Biochemist: The target is a DUF3310 domain-containing protein from Bifidobacteriaceae.

Target sequence: MSTPEYYKYDDGETHFECFDISRYYSGDWARVIQYVFRWQKKGGVEDLEKALACAKDARGNGMTPHPIIKSHILRRTINKKLYILWTQDFSNASKVWKNIKMHYDATDEVIDALEEMIRGAK

Starting minibinder: MLYSRARIVAFVKKLQKDPEEIEVMAQLLTYLSEGRVDDARAVARRYGESKGRDEEEIENIFMTAEDSLDLLKKQ

The two are predicted to dock like this:
């Protein structure tokens, strides 16, 4: 089964899939990443609202956007992909990608960014 | 080749909005462009510690500077 187009990143130089990042996060944070990655091509504002709900659930349960793997090599590759998403403003979500990349206790910052994105999309 | 401080700051402002982050990243890129890796790592550590970041997050700050310098060189 092939990956849907709305889960692919390709800028002509670099290509990867959303799952190359999201599979290394806890369930709620994996879903935040997936909904934010795809929202402009699939679910629109409803995907952002789903991401917000997942982020709020994570906050209520004390889950942070810390990747759940120990491999330094994998962490570096994930970090580079998040850098690309951030600096390209992929899916109009640079604040989400930057905060997930840069600090592992960024739950409130991601929630704020999602709320801003939802207000701007309406 | 070395980059002027003004060019580094202008580039960093394309990526960062917060004045403190701009200053820190500009310092990191300046040191890295001069080959002063240990000085750059010290800046990343001081900044990360001031923000309560762990060792992995401090390394992420340093890697961000490396990736940003690579991006600057392509321009």
């Amino acid at each position: 089964m092939s990956t849907p187009e709305y889960y692919k990143y390709d800028d002509g130089e670099t290509h990867f899939e959303c799952f190359d990042i999201s599979r290394y996060y806890s369930g709620d944070w994996a879903r935040v990443i997936q909904y934010v990655f795809r929202w402009q091509k699939k679910g629109g504002v409803e995907d952002l609202e789903k991401a917000l709900a997942c982020a709020k659930d994570a906050r209520g349960n004390g889950m942070t956007p810390h990747p759940i793997i120990k491999s330094h090599i994998l962490r570096r590759t994930i970090n580079k992909k998040l850098y690309i998403l951030w600096t390209q403003d992929f899916s109009n979500a640079s604040k989400v990608w930057k905060n997930i990349k840069m600090h592992y206790d960024a739950t409130d910052e991601v929630i704020d960014a999602l709320e801003e994105m939802i207000r701007g999309a309406k | 080749m070395l980059y002027s401080r003004a060019r580094i700051v202008a580039f960093v402002k394309k990526l960062q909005k917060d004045p403190e982050e701009i200053e820190v990243m500009a310092q990191l890129l300046t040191y890295l462009s001069e080959g002063r890796v240990d000085d750059a790592r010290a800046v990343a550590r001081r900044y990360g510690e001031s923000k309560g970041r762990d060792e992995e997050e401090i390394e992420n700050i340093f890697m961000t500077a490396e990736d940003s310098l690579d991006l600057l060189k392509k321009q």

Structural biologist: Every structure and binding outcome we discuss is computed rather than measured.

Biochemist: The first mutant has asparagine in place of the binder's Glu21 and tyrosine in place of its Glu57. Is it stronger or weaker than the starting design?

Structural biologist: Much weaker, by prediction. Glu21, in helix 2, forms a salt bridge with the target's Lys98, which neutral asparagine only grazes. Glu57, in helix 4, hydrogen-bonds to the backbone of the target's Tyr104; tyrosine gives that up and rests against Met102 and His103. Either loss could matter, and the starting design remains the incumbent.

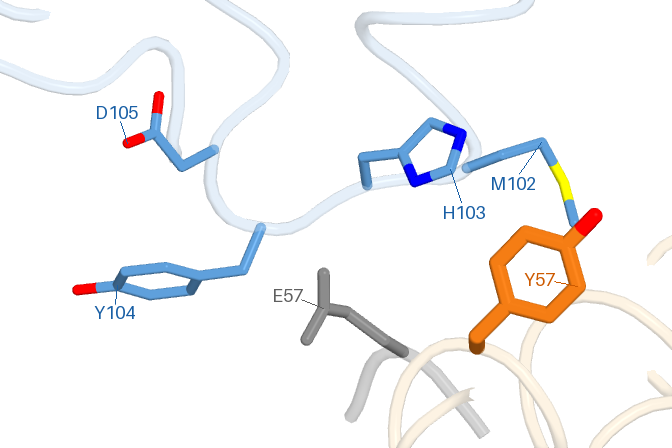
Tyrosine in place of Glu57 near the target's Met102, His103, Tyr104 and Asp105, with the old side chain gray, the new one orange and target residues blue. These views use one predicted model apiece and draw its polar contacts as dashes; the description keeps to bonds found in a majority of the models.

Biochemist: Could aspartate in place of Ser68, in helix 4, cost the binder some grip?

Structural biologist: Yes, the predicted grip loosens sharply. Aspartate still hydrogen-bonds to the target's Tyr83, but serine's backbone bond is gone, while the binder's Asp67 picks one up. That small reshuffle hardly explains the drop; perhaps a charge is costly to bury against the ring.

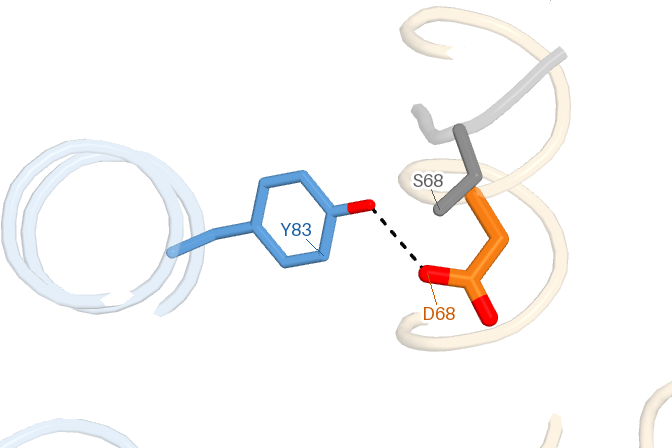
Aspartate in place of Ser68, with the target's Tyr83.

Biochemist: How would aspartate in place of Glu57, alone, change engagement?

Structural biologist: It greatly weakens modelled engagement. The shorter acid loses the backbone bond to the target's Tyr104 and takes up with its His66 and Arg75. The pose shifts, and the binder's Gln16 leaves the target's Trp86 and Lys98. The charge is unchanged, so reach seems to matter.

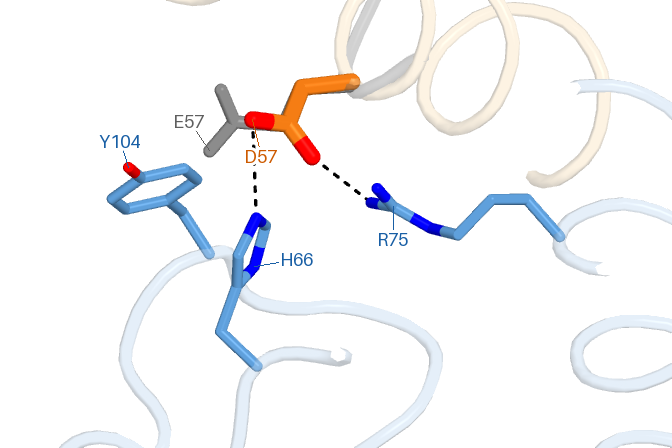
Aspartate in place of Glu57, with the target's His66, Arg75 and Tyr104 and the old binder laid onto the new pose.

Biochemist: Take glycine in place of Asn60 and asparagine in place of Asp67, both in helix 4. Is the effect on affinity positive, negative or null?

Structural biologist: Strongly negative in the prediction, with no reliable placement of the binder. Asn60 normally hydrogen-bonds to the target's Asn79 and Lys101 backbone, while Asp67 pairs with its Lys80. Glycine removes a polar side chain and tends to destabilize helices, and asparagine removes the charge. I can't separate their effects.

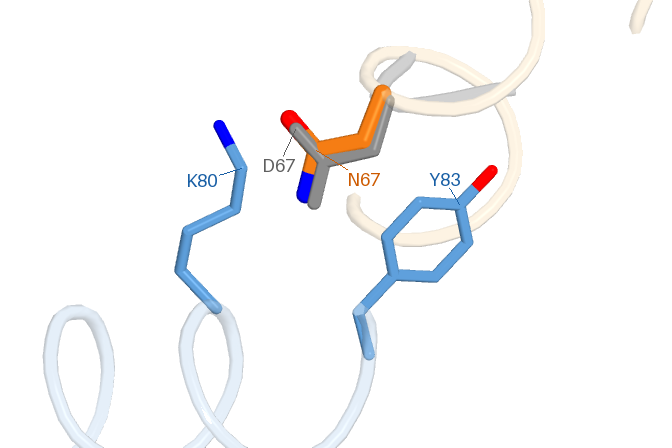
Asparagine in place of Asp67, laid onto the earlier pose, with the target's Lys80 and Tyr83.

Biochemist: How does the mutant with tyrosine in place of Leu15, in helix 1, bind?

Structural biologist: Far more tightly, as modelled. Leucine lies against the target's Thr87, whereas tyrosine covers Trp86 as well, and the binder's Leu71 now meets the target's Tyr83. The broad ring plausibly fits this aromatic patch better. This becomes the incumbent.

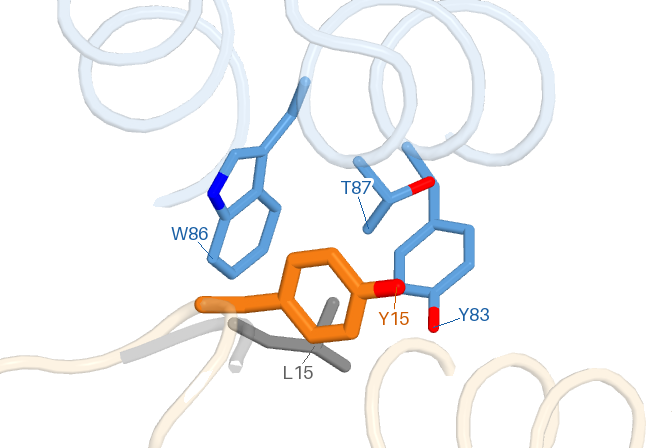
Tyrosine in place of Leu15, with the target's Tyr83, Trp86 and Thr87.

Biochemist: How would binding shift with glycine in place of Glu56 and leucine in place of Lys74, both in helix 4?

Structural biologist: It is predicted to weaken greatly. Glu56 forms a salt bridge with the target's Arg75, hydrogen-bonds to His66 and leans on Tyr104. Lys74 pairs with the target's Glu13. Neither replacement keeps a lasting contact, so lost charge pairing is a likely cause.

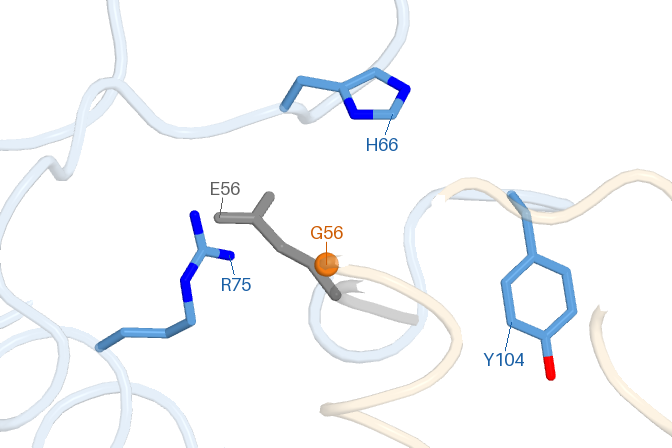
Glycine in place of Glu56, with the target's His66, Arg75 and Tyr104.

Biochemist: Is a mutant with aspartate in place of Glu56 and serine in place of Glu59, on the same helix, stronger or weaker?

Structural biologist: Much weaker, the prediction says. Aspartate keeps the salt bridge to the target's Arg75 but loses His66 and Tyr104. Position 59 merely goes from brushing the target's Arg76 to brushing its His72. I suspect glutamate's length matters at 56, though the second change also removes a negative charge near arginine.

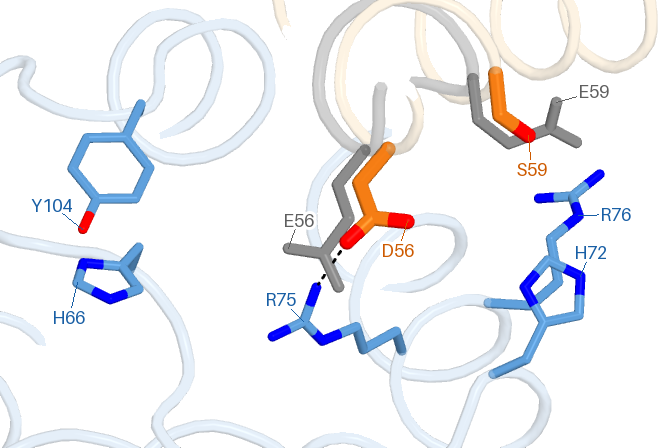
Aspartate in place of Glu56 and serine in place of Glu59, with the target's His66, His72, Arg75, Arg76 and Tyr104.

Biochemist: Could methionine in place of Glu66 and tryptophan in place of Leu71, also in helix 4, cost some grip?

Structural biologist: Yes, the computed grip is far looser. Glu66's salt bridge to the target's Arg76 and Leu71's packing against its Tyr83 both vanish, with neither newcomer settling on the target. The pose moves too, perhaps through the lost charge or tryptophan's bulk.

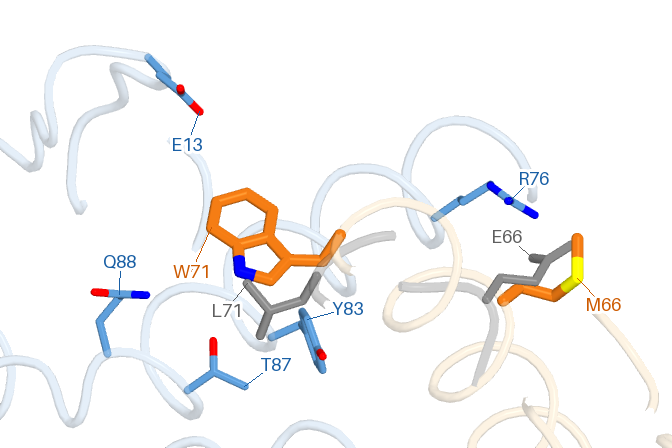
Tryptophan in place of Leu71 and methionine in place of Glu66, with the target's Glu13, Arg76, Tyr83, Thr87 and Gln88.

Biochemist: What would glutamate in place of Tyr15, with aspartate in place of Ser68, do to engagement?

Structural biologist: Predicted engagement falls steeply, and no dependable pose emerges. The ring covering the target's Trp86 and Thr87 is gone, and acids replace both it and the serine bonded to the target's Tyr83. Aspartate at 68 already fares badly alone, so glutamate's share is unknown.

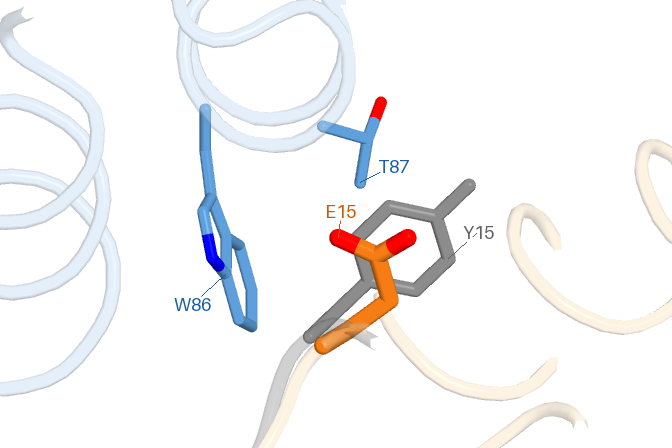
Glutamate in place of Tyr15, laid onto the earlier pose, with the target's Trp86 and Thr87.

Biochemist: What is the effect on affinity of arginine in place of Glu66 and alanine in place of Leu71?

Structural biologist: Heavily negative, as computed, and the binder's position is uncertain. Arginine would put a like charge where glutamate pairs with the target's Arg76, and alanine is probably too short to take over leucine's contact with its Tyr83.

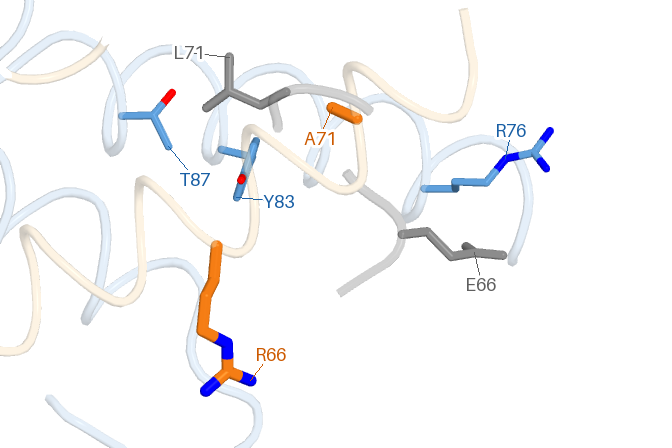
Alanine in place of Leu71 and arginine in place of Glu66, with the target's Arg76, Tyr83 and Thr87.

Biochemist: Describe binding with aspartate in place of Glu56 and tryptophan in place of Ser68.

Structural biologist: It is expected to be far weaker than the incumbent's. The binder adopts a different pose: aspartate pairs with the target's Lys70 instead of Arg75, and tryptophan sits on the target's Met102, away from serine's partner Tyr83. These new contacts apparently don't make up for the original arrangement.

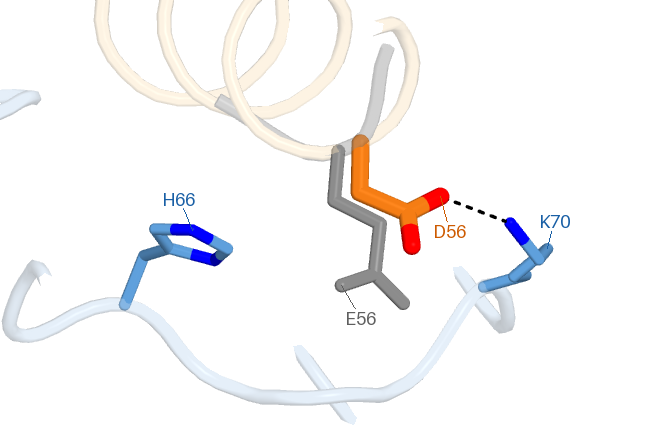
Aspartate in place of Glu56, with the target's His66 and Lys70 and the old binder laid onto the new pose.

Biochemist: How would binding shift if the binder took on tryptophan in place of Tyr15 and methionine in place of Glu21?

Structural biologist: It would probably weaken a great deal, and the prediction finds no convincing pose. Methionine cannot keep the salt bridge to the target's Lys98, and tryptophan may be too large for tyrosine's spot on its Trp86 and Thr87. Neither change is tested alone.

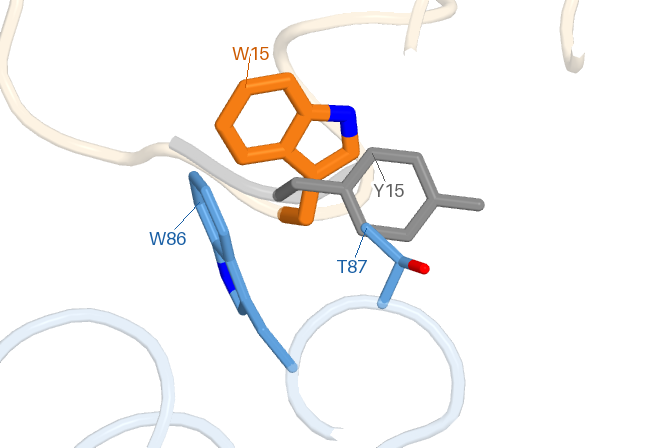
Tryptophan in place of Tyr15, laid onto the earlier pose, with the target's Trp86 and Thr87.

Biochemist: Stronger or weaker with histidine in place of Arg53, in the loop before helix 4, and arginine in place of Ser68?

Structural biologist: Far weaker by prediction, without a trustworthy pose. Arg53 hydrogen-bonds to the target's His103 and pairs with its Asp105, a job ill suited to short, mostly neutral histidine. Arginine at 68 may also crowd the target's Tyr83.

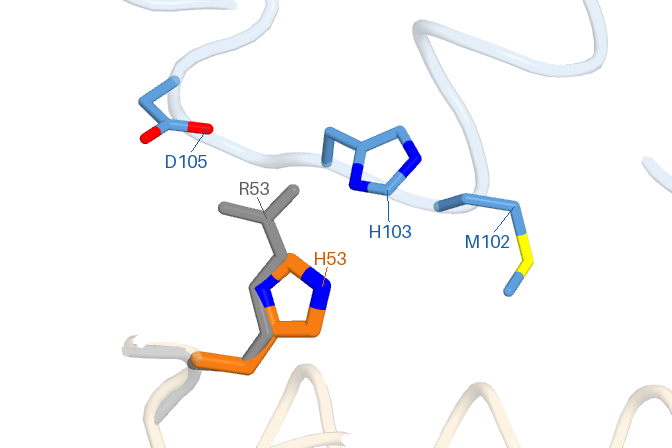
Histidine in place of Arg53, laid onto the earlier pose, with the target's Met102, His103 and Asp105.

Biochemist: Could glutamate in place of Ala10, in helix 1, and glutamine in place of Met63, in helix 4, cost some grip?

Structural biologist: No, the predicted grip tightens. Methionine lies against the target's Arg76 and Asn79; glutamine stays against Arg76 and hydrogen-bonds to Asn79. The binder's Asn60 also trades a bond to the target's Tyr104 for one to Lys101. An amide plausibly suits this polar patch, but position 10, despite having no lasting contact before or after, could contribute. Both changes enter the incumbent.

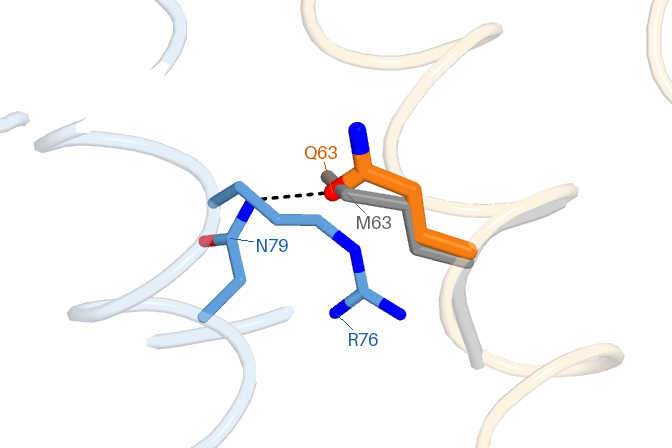
Glutamine in place of Met63, with the target's Arg76 and Asn79.

Biochemist: How would leucine in place of Gln16, in the loop after helix 1, and histidine in place of Leu71 change engagement?

Structural biologist: They strengthen modelled engagement. Leucine keeps glutamine's contact with the target's Trp86, using a more hydrophobic side chain. Histidine lets go of the target's Thr87 but adds a hydrogen bond to its packing against Tyr83. The target's Arg76 also swaps a salt bridge with the binder's Asp67 for one with Glu59. The credit belongs to the pair, and both are carried forward.

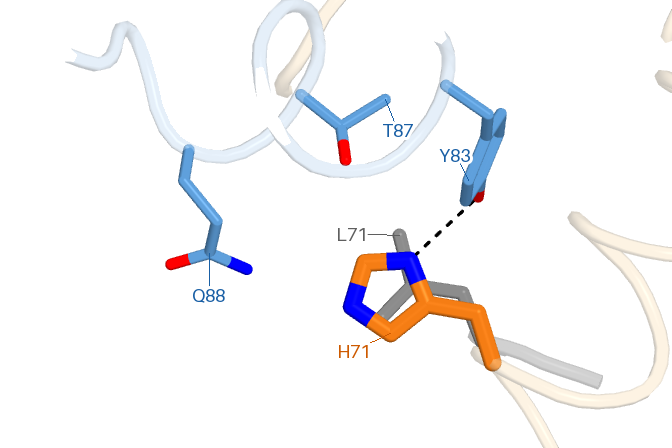
Histidine in place of Leu71, with the target's Tyr83, Thr87 and Gln88.

Biochemist: Is the effect of tyrosine in place of Glu57 and isoleucine in place of Ser68 positive, negative or null?

Structural biologist: Negative for predicted affinity. Tyrosine again forfeits the backbone bond to the target's Tyr104, only skimming Met102 and His103. Isoleucine touches the target's Tyr83 as serine does, but the binder's Thr64 and His71 stop packing against that ring, possibly displaced by the branched side chain.

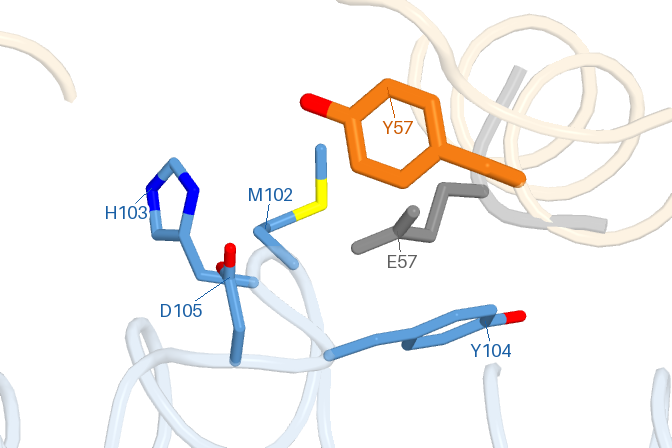
Tyrosine in place of Glu57, with the target's Met102, His103, Tyr104 and Asp105.

Biochemist: How does the mutant with leucine in place of Ile61, in helix 4, and histidine in place of Ser68 bind?

Structural biologist: More weakly than the incumbent, as computed. Either residue at 61 only grazes the target's Met102. Histidine keeps serine's contact with the target's Tyr83 and adds a hydrogen bond, while the binder's Glu59 loses its salt bridge to the target's Arg76. These contacts don't clearly explain the decline.

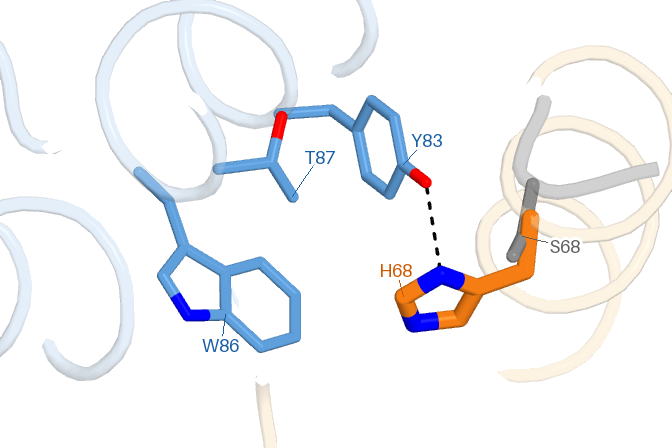
Histidine in place of Ser68, with the target's Tyr83, Trp86 and Thr87.

Biochemist: Which design is best overall?

Structural biologist: The one that adds Glu10, Tyr15, Leu16, Gln63 and His71 to the starting design. It is predicted to bind far better, with a confidently modelled interface.

Final sequence: MLYSRARIVEFVKKYLKDPEEIEVMAQLLTYLSEGRVDDARAVARRYGESKGRDEEEIENIFQTAEDSLDHLKKQ

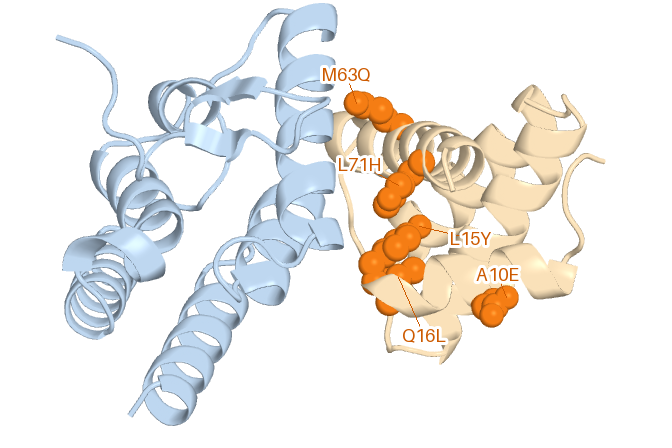
The final complex, with the target pale blue, the binder pale orange and side chains that differ from the start as orange spheres.

Biochemist: What does this target want from a binder?

Structural biologist: The predictions favor covering its Trp86 and Thr87 with tyrosine at binder position 15, the only gain traced to a single change, with leucine alongside at 16. Around the target's Tyr83 they favor the binder's Thr64, Asp67, small Ser68 and His71. The binder's amides Asn60 and Gln63 suit the target's Asn79.

They also favor matched charges: binder glutamates at 56 for the target's Arg75, at 59 and 66 for Arg76 and at 21 for Lys98, plus Lys74 for the target's Glu13. The binder's Glu57 and Arg53 hold the target's loop at His103 and Tyr104. Much of this rests on paired changes, so individual contributions are uncertain.

The predictions disfavor shortening the glutamates at 56 or 57, removing or reversing paired charges, and putting anything charged or bulky at 68, where every mutant tried fares worse than the design with serine.